# Fitting a nanobody to the strands and loops of a peroxiredoxin

How does a binder grip a surface where greasy side chains, charges and exposed backbone lie side by side? Covering the greasy parts tends to pay, but each polar group that loses its water needs a new partner. That was the problem posed by this site on a glutathione-dependent peroxiredoxin from Alphaproteobacteria.

The target sequence: MTISLGDTLPSVTLFTKNENEVQKFDLSKWSLNKKVVFFFVPGAFTQTCSKQHLPGFVSKRDEFAKKGVDAVACISVNDPHVMLAWGHQSGAIGKIEMLSDPKAEFATALGTVKDFGQPLGIRSKRCGFVTEGGLITYLHIEEPGELSGSSAIEMLAALSC

The starting nanobody: QVQLVESGGGLVQAGDSLRLSCAASGLISRLDIMGWFRQAPGREREFVASIKLRTGTTYGTDSVKGRFAISRDNAKNTMYLQMNSLKPEDTAVYYCAAFETIGKTRLKVYWGQGTQVTVSS

Folding the sequences together gives this model.
Amino acid sequence: MTISLGDTLPSVTLFTKNENEVQKFDLSKWSLNKKVVFFFVPGAFTQTCSKQHLPGFVSKRDEFAKKGVDAVACISVNDPHVMLAWGHQSGAIGKIEMLSDPKAEFATALGTVKDFGQPLGIRSKRCGFVTEGGLITYLHIEEPGELSGSSAIEMLAALSC
Amino acid sequence: QVQLVESGGGLVQAGDSLRLSCAASGLISRLDIMGWFRQAPGREREFVASIKLRTGTTYGTDSVKGRFAISRDNAKNTMYLQMNSLKPEDTAVYYCAAFETIGKTRLKVYWGQGTQVTVSS
Repeated sequence: MTISLGDTLPSVTLFTKNENEVQKFDLSKWSLNKKVVFFFVPGAFTQTCSKQHLPGFVSKRDEFAKKGVDAVACISVNDPHVMLAWGHQSGAIGKIEMLSDPKAEFATALGTVKDFGQPLGIRSKRCGFVTEGGLITYLHIEEPGELSGSSAIEMLAALSC
Repeated sequence: QVQLVESGGGLVQAGDSLRLSCAASGLISRLDIMGWFRQAPGREREFVASIKLRTGTTYGTDSVKGRFAISRDNAKNTMYLQMNSLKPEDTAVYYCAAFETIGKTRLKVYWGQGTQVTVSS
């Protein structure tokens, strides 16, 4: 089933990495009592993700905070080592939570999992969503090749009422 | 233009029950979801429970599952939160919320003014 507005976040474990170790990340517990902006990318270091999508959120992080957003999280099927490295290269560390969904369990639970075939494999469609204590109050799943409603600009505008 | 009026809050002892009510008026035909949030002193507002108006599907945060039940009476345009086995940590201002879907991408929220629930040990 594809996730819809008004659904709550599924109970899943994601992964993150600090400078020392890979850590489990309990998404539903972490998002409790928070307003969180999420965006899912098909892959770290790929062109649109690295040149437009992630940089948009990095540059506008403070604007999201002014709208009451407690956290911004980037999610990809790439492993936590890749996500940490990409976060460093993109200036996202300390601004954007760089989260790994390496078996695509979260993407599968959302209904956004996609087989991109060779050479990319099983990944997620690009999407953006906002939660209020786990309740999904904004949701946009991109058509292939598009960056629109999941972009930082459009999600920030939507939060302005 | 949706107005939400909460009632049913009060002071109770741990283990007691309360039923909160939220009456909706105005352009209510556009609403897709109704729900309850709460805010304890010094804490951020948190989601409690919601109901999808077309399907009756309900959601509840883990801390209230099995104790709180959300329901509605379509004839009166009223939503309820039945709160059983109340604990001191349930003490908060409870806010009714209603949500209108905008352009298939987001929910516009309407808030009530809140009703105080205080649970003493």

All structures and outcomes here were computed rather than measured, each effect resting on how a predicted interface was rated. Numbering ran sequentially along each chain, with no antibody scheme, and each step began from the best design so far, the parent.

In the starting model, the binder's CDR3 loop lay along a target strand, with T105 and L107 making backbone hydrogen bonds to the target's L139 and T137. The binder's F47 and F99 rested against target L135, while K52 and Y59 of CDR2 engaged target D7.

## Step 1: T105V and R106N

With T105V and R106N in CDR3, the design underperformed the parent in silico by a wide margin. Both original residues had leaned on target Y138, and the arginine also reached target A158. Valine removed a hydroxyl, and asparagine gave up length and charge. The variant could not be placed with confidence, and neither change could be blamed alone.

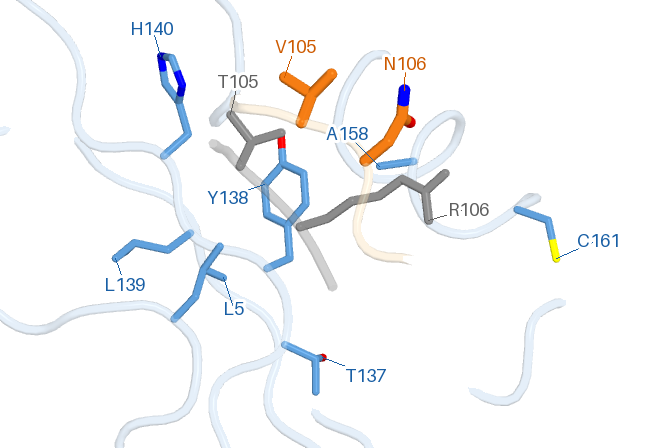
R106N and T105V overlaid on the parent's pose, with old side chains gray, new ones orange and target residues, including Y138, L139 and A158, blue. Throughout, dashed lines are the polar contacts of just the one model drawn; the text follows the consensus of the predictions, so the two can differ.

## Step 2: Y59K and T105V

Pairing Y59K with T105V also underperformed heavily in silico. The binder's Y59 had hydrogen-bonded to target D7 and lain against target T8. A lysine might seem a natural partner for aspartate, yet no reliable complex emerged. Either the lost tyrosine or the recurring valine could have been responsible.

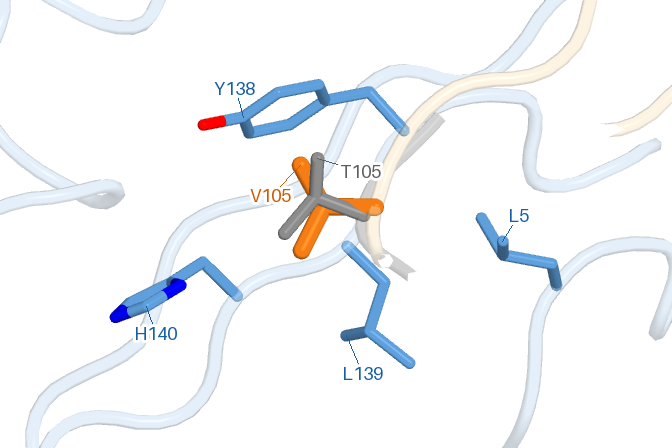
T105V beside target Y138, L139 and H140.

## Step 3: V109R

V109R came out about level with the parent in silico. This CDR3 valine had made no lasting contact, whereas arginine formed a salt bridge with target E132. Exposed charge pairs compete with water, which may explain the lack of benefit. The starting design remained the parent.

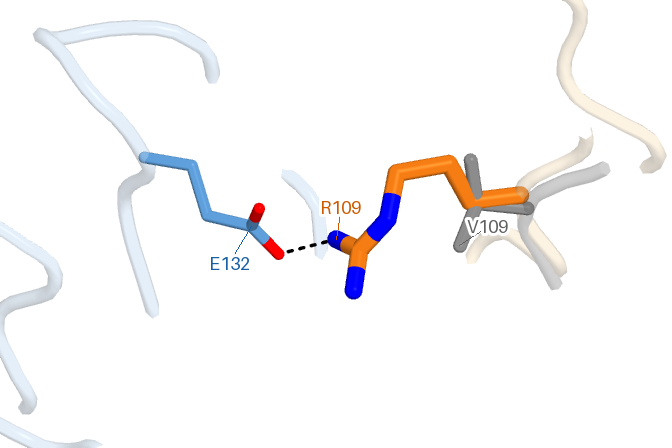
V109R beside target E132.

## Step 4: F99I and T101Q

Together, F99I and T101Q underperformed badly in silico. In CDR3, F99 had covered target L135, while T101 only grazed target L5. No dependable arrangement was predicted for the variant. The lost aromatic ring was a plausible cause, though this step could not separate the two changes.

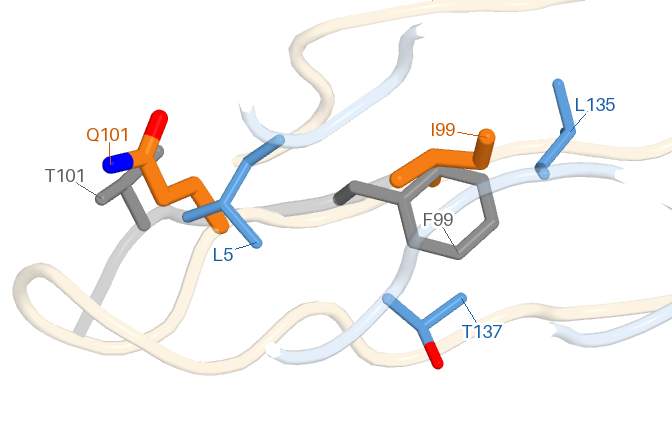
F99I and T101Q with target L5, L135 and T137.

## Step 5: R106F and L107I

Next came R106F with L107I, which greatly underperformed in silico. The binder's R106 had met target Y138 and A158, and its L107 had nestled against target L5 and T137. Both replacements were hydrophobic, yet the binder's placement became uncertain, suggesting that greasiness alone was not enough along this stretch.

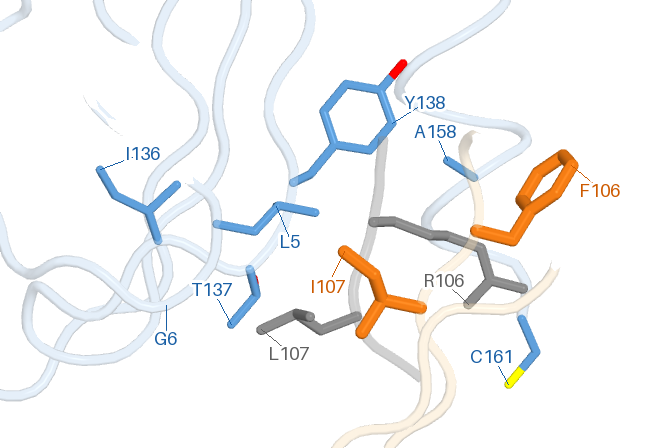
L107I and R106F overlaid on the parent's pose, near target L5, T137, Y138 and A158.

## Step 6: I33V

I33V, in CDR1, outperformed the parent in silico by a wide margin and was carried forward. Valine touched target G6 just as isoleucine had, and the differences lay elsewhere. The binder's F47 gained a backbone hydrogen bond with target L32, its T61 settled against that same leucine, and its F99 reached target T137. In exchange, binder F47, K52 and R106 let go of target L135, G6 and A158, respectively.

Glycine has no side chain to move out of the way, so trimming one carbon opposite it may have let the whole nanobody seat itself better.

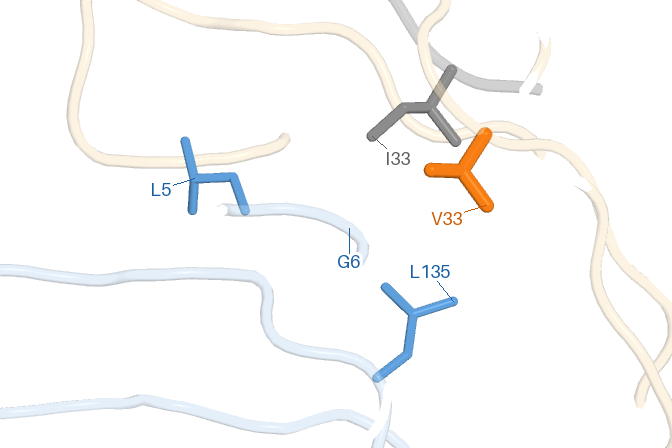
I33V with target L5, G6 and L135.

## Step 7: L107Q

Against this new parent, L107Q underperformed severely in silico. The leucine had fitted against target L5 and T137 while its backbone bonded to the latter. With glutamine, no trustworthy placement was found. A polar amide probably made a poor substitute for hydrocarbon beside the target's leucine.

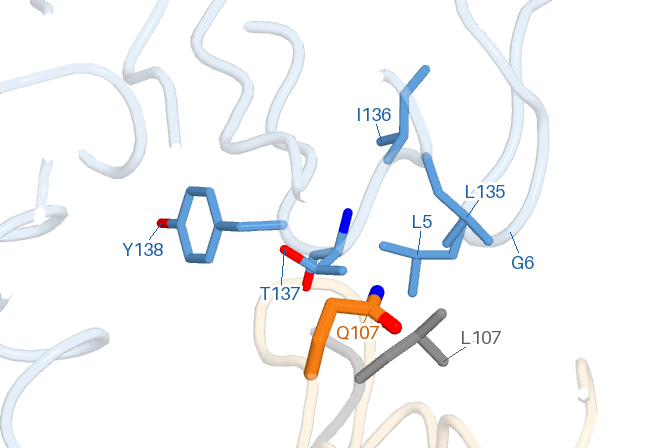
L107Q overlaid on the parent's pose, near target L5, L135 and T137.

## Step 8: T105H

The single change T105H outperformed the parent in silico and was kept. Histidine preserved the threonine's contact with target Y138 and its backbone bond with target L139. It added a second hydrogen bond to the L139 backbone and rested against target H140. A polar ring apparently suited a spot that offered both a surface and a bonding partner.

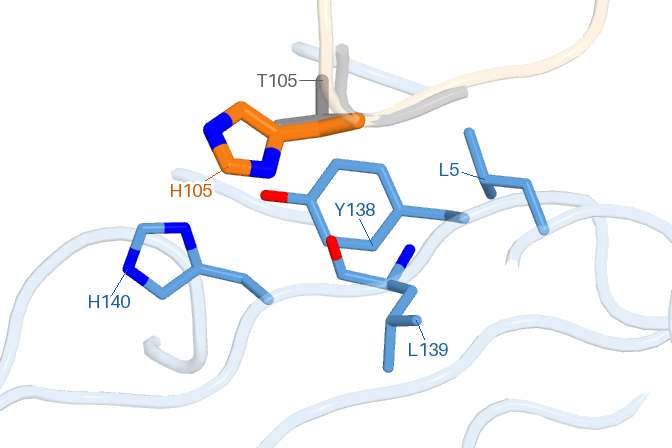
T105H with target Y138, L139 and H140.

## Step 9: G103N and V109R

Combining G103N with V109R gave a design that outperformed the parent in silico, and both changes were carried forward. Neither CDR3 position had held a steady contact. Now N103 brushed target L5, and R109 formed a salt bridge with target E132, despite the positive charge of target K35 nearby. The binder's H105 and W111 lost their contacts with target Y138 and E132, respectively.

V109R alone had made little difference in the starting design, so the gain could have come from the asparagine, the pairing or the altered parent.

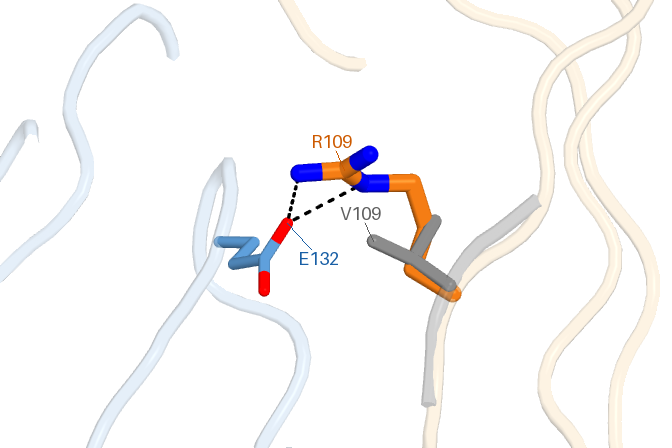
V109R and the target's E132.

## Step 10: S50M and H105T

S50M with the reversal H105T underperformed sharply in silico. In CDR2, the serine had only skimmed target T8 and L135, and methionine now pressed on the latter. Threonine regained target Y138 but gave up H140 and the extra bond to L139.

Elsewhere, binder F37 left target E132, and binder F47 and Y59 lost their hydrogen bonds to target L32 and D7. Removing the histidine probably cost something, and the bulkier methionine may also have pried the surfaces apart.

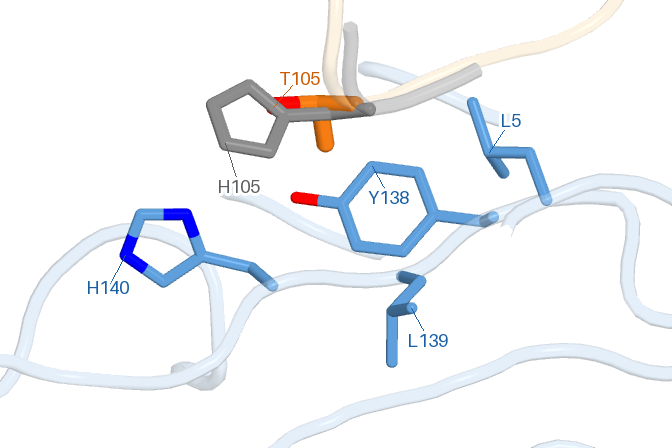
H105T near target Y138, L139 and H140.

## Step 11: D32E

D32E roughly matched the parent in silico and was not kept. This CDR1 aspartate had faintly touched target L5 and G6, and glutamate grazed only L5, while binder H105 recovered its contact with target Y138. A longer acid at the rim seemed to matter little.

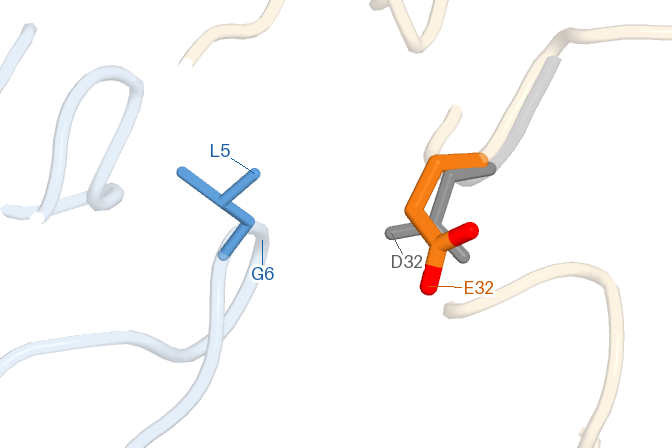
D32E beside target L5 and G6.

## Step 12: I102V

I102V made no appreciable difference in silico, and the parent stood. Neither side chain at this CDR3 position held a consistent contact with the target, so the missing carbon presumably had little to affect.

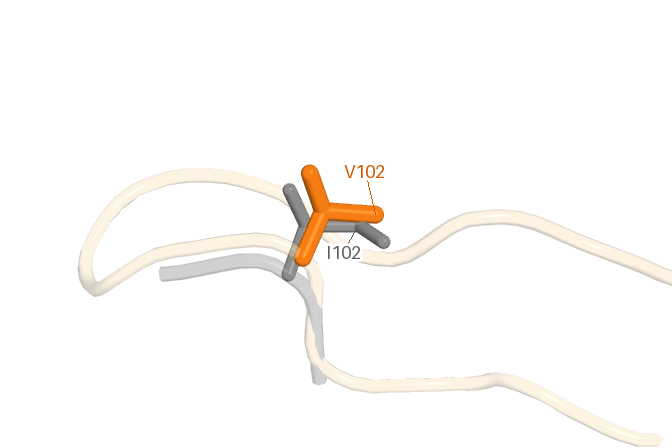
I102V, with no target residue near enough to be drawn.

## Step 13: R106H

With R106H, the design ran about even with the parent in silico, so arginine stayed. It had lain against target Y138 and C161, while histidine met Y138 and A158. Neither formed a salt bridge, suggesting that this position contributed surface contact more than charge.

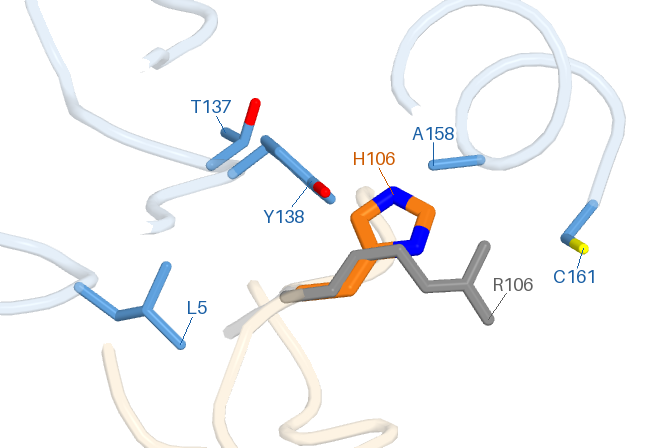
R106H with target Y138, A158 and C161.

## Step 14: F99M

F99M underperformed the parent in silico by a large margin. Phenylalanine had sat against target L135 and T137, which methionine scarcely reached. The binder's F47 regained contact with target L135, but that did not make up the loss. This patch appeared to favor a broad, rigid ring over a flexible chain, consistent with the earlier variant containing F99I.

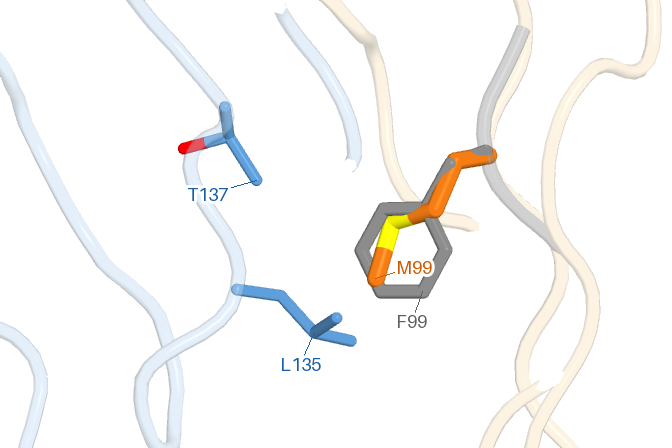
F99M with target L135 and T137.

## Step 15: S50V and L107D

S50V together with L107D strongly underperformed in silico, leaving the parent in place. Binder S50 had made only glancing contact with target T8 and L135, whereas L107 had engaged target L5 and T137. The variant had no convincing predicted fit. Given L107Q, putting a charge at that position was the likelier culprit, though S50V was never tested alone.

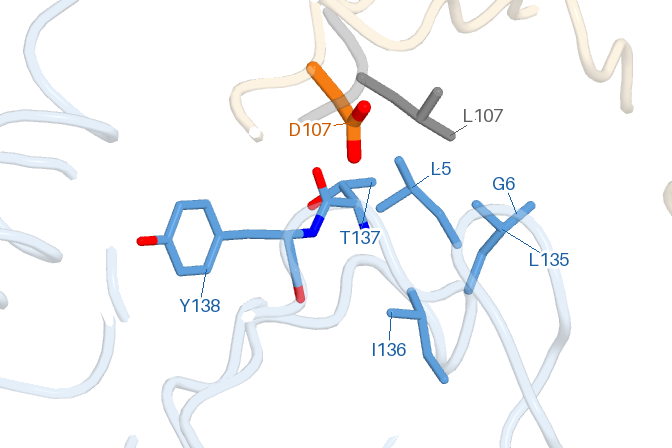
L107D overlaid on the parent's pose, near target L5, L135 and T137.

## The design with I33V, G103N, T105H and V109R

The best design overall came from step 9. It far outperformed the starting nanobody in silico, and its interface was predicted with confidence.

Its sequence: QVQLVESGGGLVQAGDSLRLSCAASGLISRLDVMGWFRQAPGREREFVASIKLRTGTTYGTDSVKGRFAISRDNAKNTMYLQMNSLKPEDTAVYYCAAFETINKHRLKRYWGQGTQVTVSS

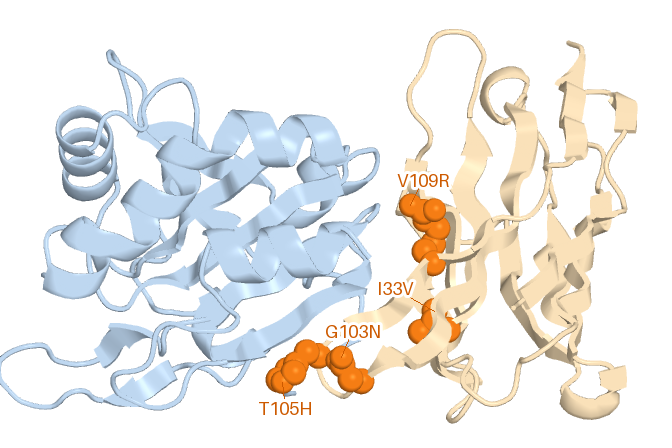
The whole final complex, with the target pale blue, the binder pale orange and the side chains that differ from the start as orange spheres.

So what did this target want? The predictions favored a CDR3 that paired its backbone with target T137 and L139, carrying an aromatic ring at binder position 99, a leucine at 107 and a hydrogen-bonding histidine at 105. Opposite target G6, they preferred the smaller valine to isoleucine at binder position 33.

Around that core, the binder's K52 and Y59 supplied polar partners for target D7, and its F47 and T61 held target L32, though none was tested alone. N103 and R109 were favored as a pair, while binder positions 32, 102 and 106 each tolerated a modest substitution.

The predictions argued against a polar side chain at binder position 107 and against losing the ring at 99. Less certainly, because these changes came only in pairs, they also disfavored extra bulk at 50, lysine at 59 and valine at 105.